# Substitutions in a nanobody against an Acinetobacter DUF1905 protein

The target was a DUF1905 domain-containing protein from Acinetobacter.

Target sequence: MIDNERQFSVESTVQRYSGAGGWHYVIVPKKQAMEIKNYLLQRQSWGLISVTVTVGQSVWKTSIFPDKQSEGYLLPLKAEIRNKEKIYLGDSILFSIALSV

Starting nanobody (VHH), numbered sequentially along the chain: QVQLQESGGGLVQAGGSLRLSCTTSGFTFSDSILSWFRQAPGEEREFVGAIVVPVGYTDYADSVKGRFTISRDNAKNTFYLQMNSLKTEDTAVYYCAKGNDFAGFNRPGYMDYWGQGTQVTVSS

Co-folded model of the target and the binder:
Amino acid sequence: MIDNERQFSVESTVQRYSGAGGWHYVIVPKKQAMEIKNYLLQRQSWGLISVTVTVGQSVWKTSIFPDKQSEGYLLPLKAEIRNKEKIYLGDSILFSIALSV
Amino acid sequence: QVQLQESGGGLVQAGGSLRLSCTTSGFTFSDSILSWFRQAPGEEREFVGAIVVPVGYTDYADSVKGRFTISRDNAKNTFYLQMNSLKTEDTAVYYCAKGNDFAGFNRPGYMDYWGQGTQVTVSS
């Protein structure tokens, strides 16, 4: 069973990064990002954070990192997951993030 | 097929600077999170820092924060570790590494590919 105390549910719109690579991503908004930062204070890990993500039937491990514009975290959506879950640019998706890896 | 190769190691006096390079091939460089690790004799491999290549975001171990900087050159499929204000405790073999997914960038056991390493020796 996943640790429910460290699981964050978020709904966010799928965006595509305009730089090199063309990553698809979603934003963890500022409020949930602050909760994540507070949980990780003792580890002093405010940069890249390893997480387990759940979307639909898919569960995978990845890393999230601070996004200056939103003051939240950026979560990359790799093509394998997008294809499996039929996730497209502009979709609003519900996902959960667990900090236990 | 995935290959990483470090270069730029050597002997340097404490307080000095050194820049390491990691040249890569066999994967899409611009879609990667890439890491530097180091290993002193008798020690486990220690995370040094990582870069999220497409956006240029970097993260560092506390022991090197403010002294080491990671950068990349997408045209050369190469990323760098600039080491300033070197201390004797920075003496180690330095490795660049990549995992197949983006998790565990700071954990050696999550890396699938390693370079052969380059020795950095900091004399007092």

All structures and binding effects below were predicted by computation, and none was measured.

## 1. V55->P

According to the prediction, V55->P made the binder better at holding the target. In CDR2, valine had rested against target Y17 and F65, whereas proline kept only F65. Binder V52 lost touch with target W23, but binder D101 gained a salt bridge to target K78, which may have outweighed the lost packing. This mutant became the current lead.

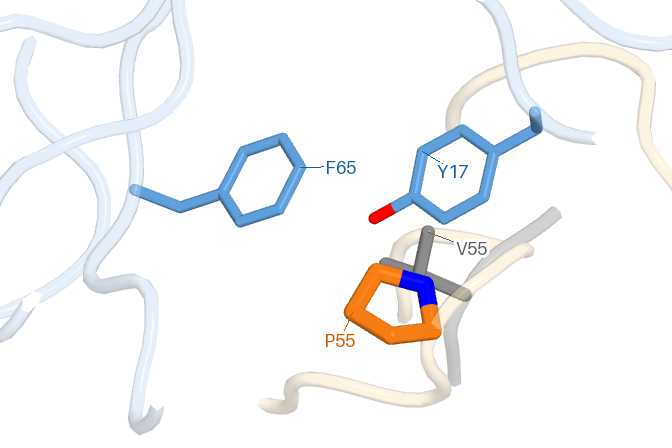
V55->P beside target Y17 and F65, with the old side chain in gray, the new one in orange and target residues in blue. Throughout, dashed lines are the polar contacts of just the one model drawn; the text counts only contacts that most of the models share.

## 2. F102->Y

Much weaker binding was computed for F102->Y. This CDR3 phenylalanine had lain against target W23 and P76, with its backbone hydrogen-bonded to target S63. Tyrosine adds only a hydroxyl, yet the mutant could not be placed reliably on the target, so there were no new contacts to explain the drop. The lead kept F102.

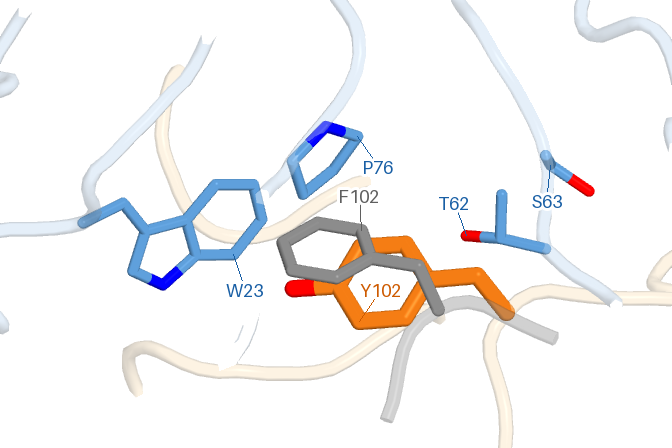
F102->Y with target W23, T62, S63 and P76.

## 3. I33->L, P55->V and F102->Y

Predicted engagement of the target by the mutant carrying I33->L, P55->V and F102->Y intensified greatly. In CDR1, I33 had only grazed target S63, while leucine reached target L48. The restored V55 covered target Y17 and W23 as well as F65. Y102 hydrogen-bonded to target W23 and added packing against T62, although binder V52 lost target L48.

The same tyrosine had fared badly beside binder I33 and P55, so its effect apparently depended on the surrounding sequence. This mutant alone could not divide the credit, and all three substitutions went forward in the new lead.

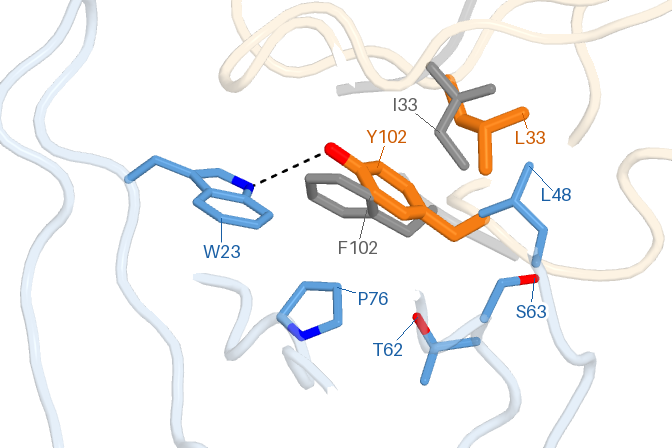
F102->Y and I33->L with target W23, L48, T62, S63 and P76.

## 4. F105->I

Compared with the current lead, the binder carrying F105->I showed a large loss of predicted affinity. Both side chains at this CDR3 position met target L48. Binder L33 lost its own contact with that leucine, while binder A103 gained target T62 and the binder's G104 backbone hydrogen-bonded to target S50. A broad ring may cover the leucine better than a branched side chain, though the contacts alone did not explain so large a loss. F105 stayed.

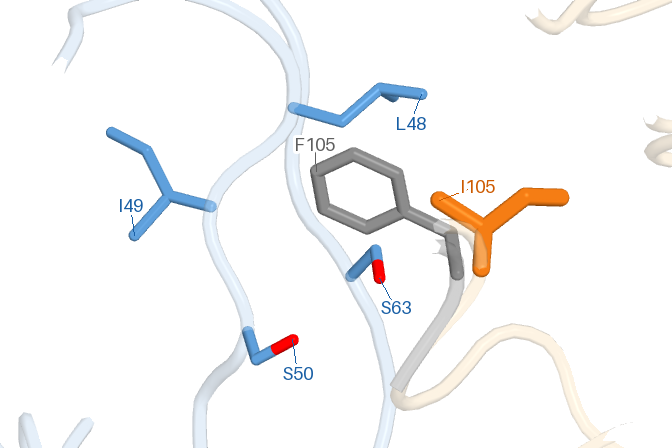
F105->I with target L48, I49, S50 and S63.

## 5. Y102->F

With Y102->F, modelled binding weakened. Phenylalanine still sat against target T62 and P76 and kept backbone hydrogen bonding to S63, but both the hydrogen bond and the packing with target W23 disappeared. Binder L33 also came away from target L48. This reversal isolated the hydroxyl and suggested that it helped in this background, plausibly by tying CDR3 to the tryptophan. The lead retained Y102.

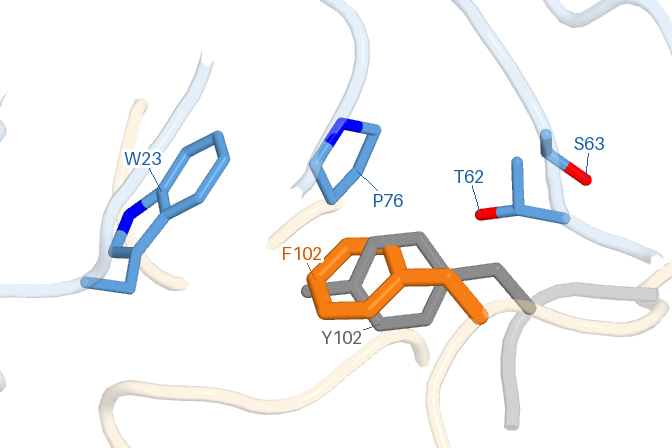
Y102->F with target W23, T62, S63 and P76.

## 6. V52->W

The prediction was that V52->W made the binder much worse at holding the target. The CDR2 valine had touched only target F65, while tryptophan also reached W23, L74 and P76. Other contacts formed too, but binder V55 lost target F65, binder D59 lost target G47, and the salt bridge from binder D101 to target K78 broke. The bulky indole probably made room for itself at its neighbors' expense, and it was not kept.

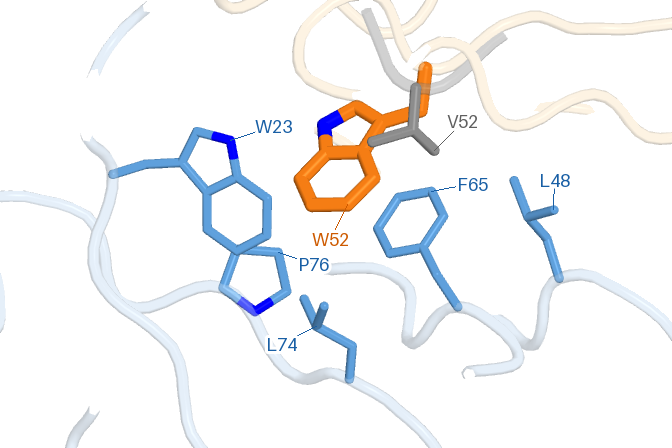
V52->W with target W23, L48, F65, L74 and P76.

## 7. P54->I, Y102->T and F105->R

For P54->I, Y102->T and F105->R together, computed binding was far weaker. In the lead, CDR2 residue P54 and CDR3 residue Y102 both met target W23, and binder F105 covered target L48. The mutant had no dependable bound arrangement. Removing two aromatic rings and putting a charge near a leucine would be expected to hurt, but the effects could not be separated. The lead was unchanged.

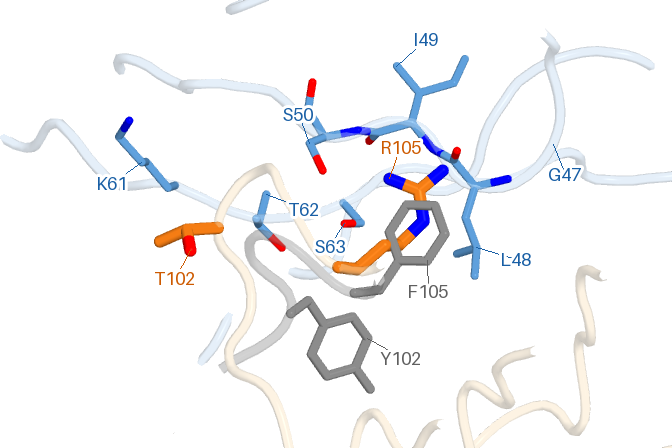
Y102->T and F105->R laid onto the earlier design's pose, near target L48, S50, K61, T62 and S63.

## 8. Y110->E

Modelled engagement of the target by the Y110->E mutant intensified. This CDR3 position lay at the rim, where tyrosine had brushed target K61 and glutamate only skimmed target S50. Elsewhere, binder D31 in CDR1 gained a hydrogen bond to target W23, and binder L33 lost target L48.

A negative charge might suit the neighborhood of a lysine, but E110 formed no salt bridge, so the benefit may have been indirect. This mutant became the current lead.

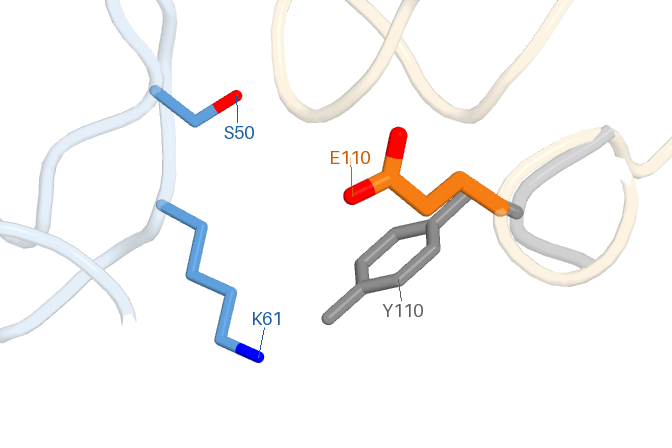
Y110->E with target S50 and K61.

## 9. G109->S

Relative to the current lead, the binder carrying G109->S showed essentially no change in predicted affinity. Neither glycine nor serine made a lasting target contact from this CDR3 position. The loop apparently had room for a small polar side chain and nothing to gain from it, so G109 remained.

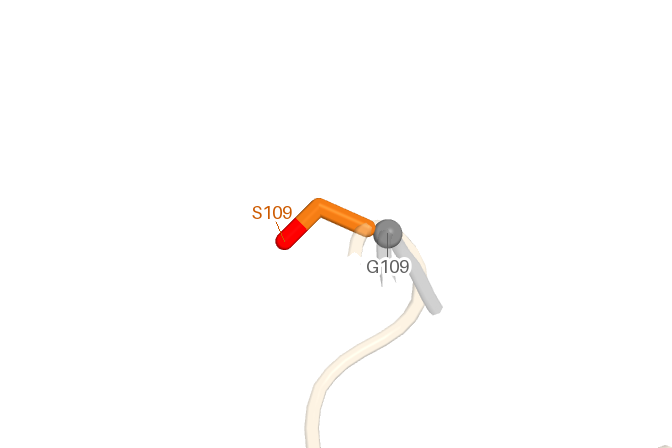
G109->S, with no target residue close enough to be drawn.

## 10. Y57->L

With Y57->L, predicted binding weakened sharply. Leucine met the same target residues as the CDR2 tyrosine, namely L48, F65 and P66, and binder L33, V52 and Y102 even gained packing. The contacts therefore did not account for the result. One possibility is that a flat ring fitted this nonpolar patch more closely than leucine could. The lead kept Y57.

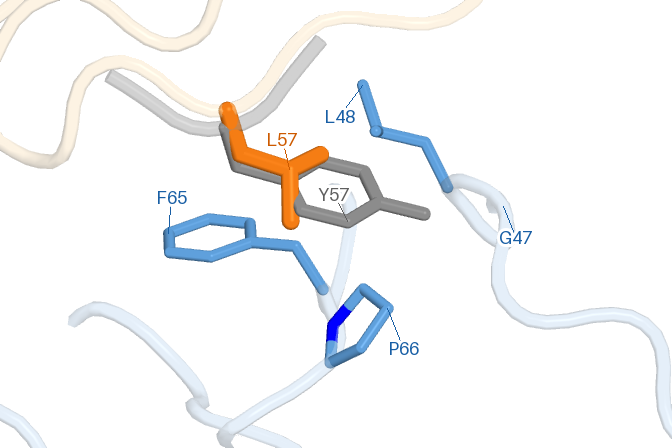
Y57->L with target G47, L48, F65 and P66.

## 11. V55->W

According to the prediction, V55->W left the binder about as good at holding the target as before. Tryptophan preserved valine's contacts with target Y17, W23 and F65 and extended to Y25, L74 and P76. Binder V52 regained target L48, but binder Y102 lost its hydrogen bond to target W23. The position evidently tolerated bulk, with gains and losses perhaps cancelling. V55 stayed in the lead.

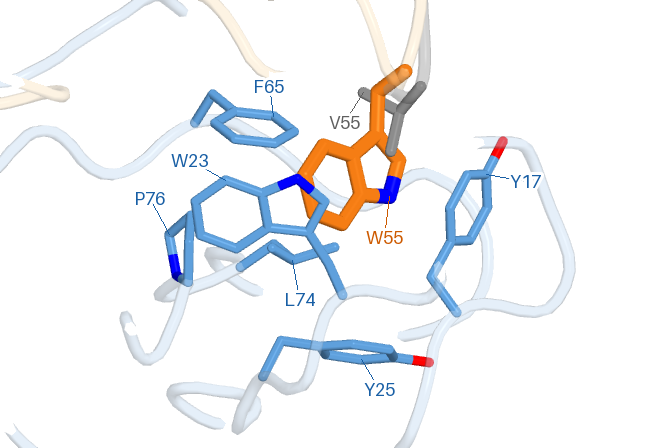
V55->W with target Y17, W23, Y25, F65, L74 and P76.

## 12. V52->A, P54->F and Y102->F

Far weaker binding was computed for V52->A, P54->F and Y102->F combined. A52 still touched target F65, and F54 spread beyond target W23 to Y17 and F65. F102 stayed bonded through its backbone to target S63 but could not hydrogen-bond to W23, and binder V55 lost that tryptophan too. Removing the hydroxyl had already been costly alone, and the reshaped CDR2 may have added to the cost. None of the three was kept.

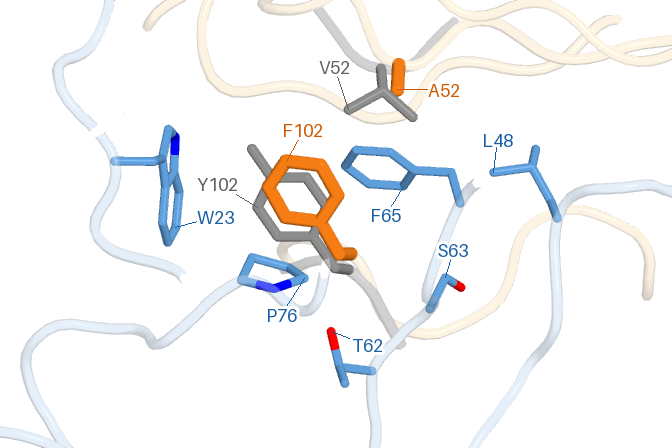
Y102->F and V52->A with target W23, L48, T62, S63, F65 and P76.

## 13. V55->A, Y57->K and F105->I

Predicted engagement by the mutant with V55->A, Y57->K and F105->I waned steeply. Between them, the original residues had covered target Y17, W23, L48, F65 and P66, and no trustworthy complex emerged for their replacements. F105->I and a different replacement of Y57 had each been damaging alone, so poorer nonpolar packing was a reasonable inference. The part played by A55 was unknown, and the lead stood.

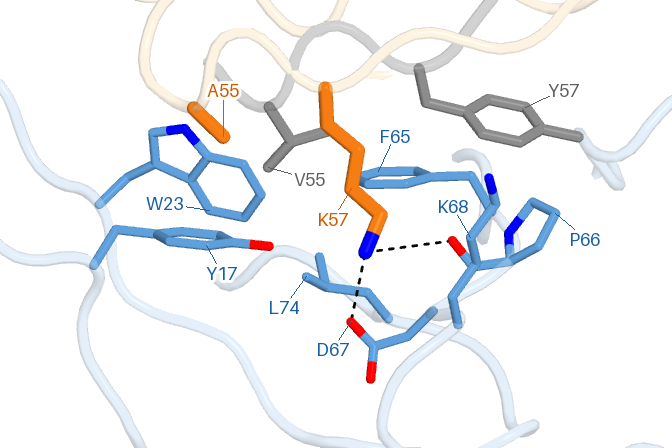
Y57->K and V55->A near target Y17, W23, F65, P66, D67 and K68.

## 14. V55->I, Y57->Q and Y102->I

Against the current lead, the binder carrying V55->I, Y57->Q and Y102->I showed a large loss of computed affinity. Its position on the target was too uncertain to assign contacts. Isoleucine was chemically close to V55, but the other substitutions removed the ring lying on target L48, F65 and P66 and the hydroxyl bonded to target W23. Those seemed the likelier causes, though neither was isolated here. The mutant was set aside.

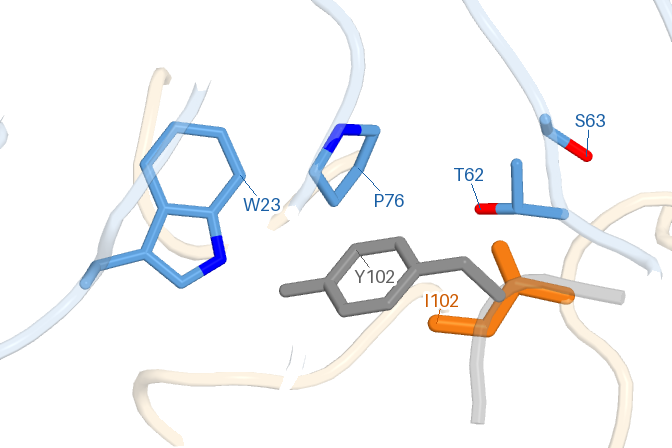
Y102->I laid onto the earlier design's pose, with target W23, T62, S63 and P76.

## 15. V52->Y

With V52->Y, modelled binding weakened greatly. Tyrosine kept target F65 and added P76, but binder D31 and Y102 lost their hydrogen bonds to target W23, and binder D101 lost its salt bridge to target K78. As with tryptophan, a large ring here seemed to buy local packing by disturbing polar contacts elsewhere. V52 was retained.

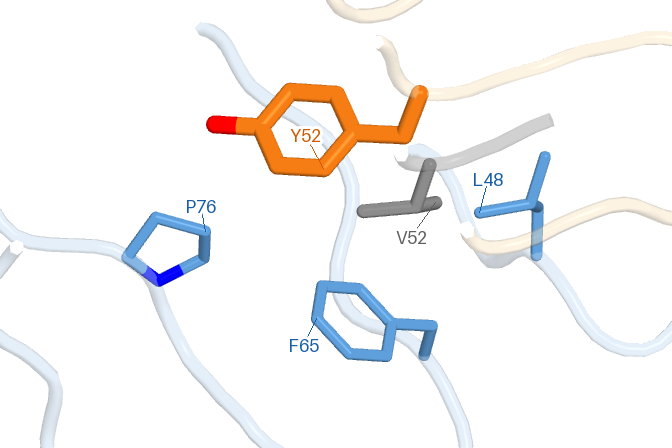
V52->Y with target L48, F65 and P76.

## 16. V55->P

By the prediction, V55->P made the current lead much worse at holding the target. Proline kept target W23 and F65 but lost Y17. Despite some new packing elsewhere, the hydrogen bonds from binder D31 and Y102 to target W23 vanished, as did the salt bridge from binder D101 to target K78.

In the first mutant, this same substitution had helped and that salt bridge had appeared. The lead had since acquired L33, Y102 and E110, and proline's constrained backbone may not have suited the resulting fit. V55 stayed.

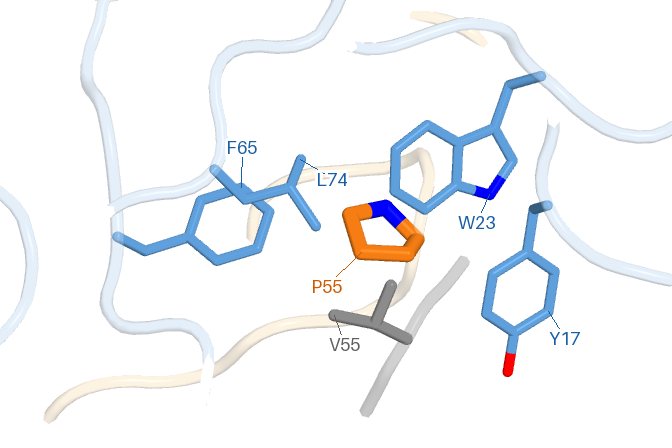
V55->P with target Y17, W23, F65 and L74.

## 17. A103->K

Weaker binding was computed for A103->K. Both residues at this CDR3 position lay against target K61, so the substitution put one lysine beside another. Binder D101 gained packing with target K78 but came close to the similarly charged target E80, and binder D31 lost its hydrogen bond to target W23. Charge repulsion plausibly contributed, and the lead kept A103.

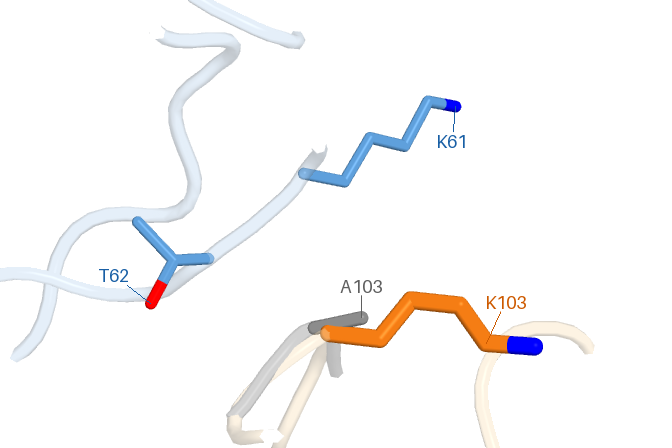
A103->K with target K61 and T62.

## 18. V55->I, Y102->L and F105->Y

Engagement by the mutant with V55->I, Y102->L and F105->Y was predicted to wane sharply. Of valine's target partners, I55 kept only Y17. L102 nestled among target W23, T62, F65 and P76 without the hydrogen bond to W23, while Y105 added one to the backbone of target L48.

The binder also shifted on the target. Its L33 and V52 gained packing, but its Y57 left target F65, its D59 lost the bond to the target's L48 backbone, and its D101 parted from target K78. No single substitution could be blamed, and none was kept.

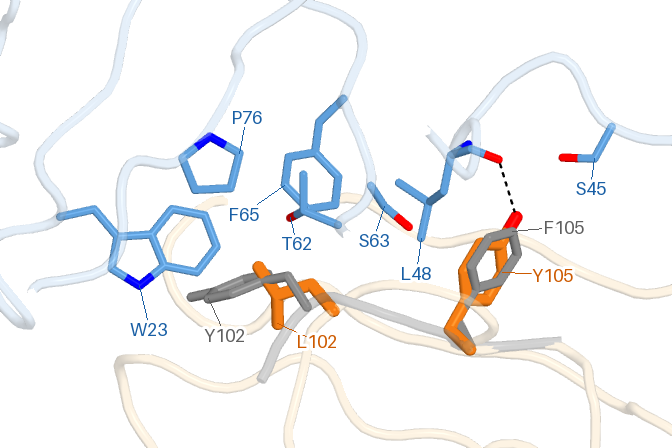
Y102->L and F105->Y near target W23, L48, T62, S63, F65 and P76.

## The best-ranked design and what the predictions favored

The best design was mutant 8, which carried I33->L, F102->Y and Y110->E relative to the start and was predicted to bind far better.

Final sequence: QVQLQESGGGLVQAGGSLRLSCTTSGFTFSDSLLSWFRQAPGEEREFVGAIVVPVGYTDYADSVKGRFTISRDNAKNTFYLQMNSLKTEDTAVYYCAKGNDYAGFNRPGEMDYWGQGTQVTVSS

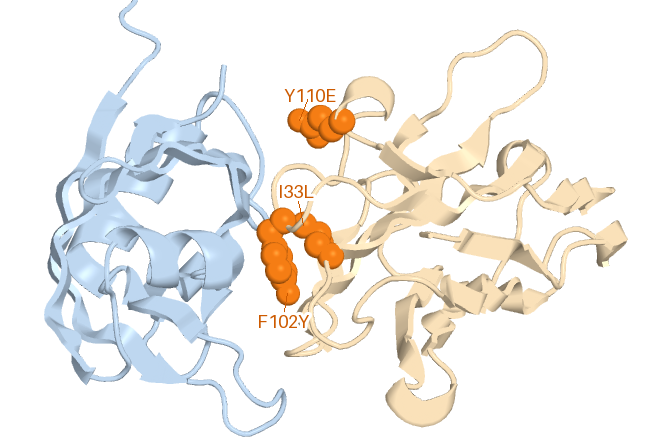
The whole final complex, with the target in pale blue, the binder in pale orange and the side chains that differ from the start as orange spheres.

The confidently modelled interface rested mainly on CDR2 and CDR3, and the predictions favored aromatic side chains at three binder positions. Y57 covered target L48, F65 and P66, and F105 lay against target L48. Y102 met target T62 and P76, hydrogen-bonding to W23 and, through its backbone, to S63. Tyrosine beat phenylalanine there with binder L33 and V55 present, but fared much worse with I33 and P55.

Beside these rings, the predictions favored compact nonpolar binder residues: V52 on target F65, V55 on target Y17, W23 and F65, and A103 against target K61. Position 55 also accepted tryptophan, without gain, and at the rim glutamate was preferred to tyrosine at 110. Binder P54 rested on target W23, while binder D31, D59 and D101 made polar links to target W23, the L48 backbone and K78, respectively. These four, like L33, were never varied alone, so their individual worth remained uncertain.

The predictions argued against large rings at binder position 52, aliphatic replacements at 57 or 105, lysine at 103, and proline at 55 in the final background. Extra packing generally brought no predicted benefit when it came with the loss of polar links to target W23 or K78.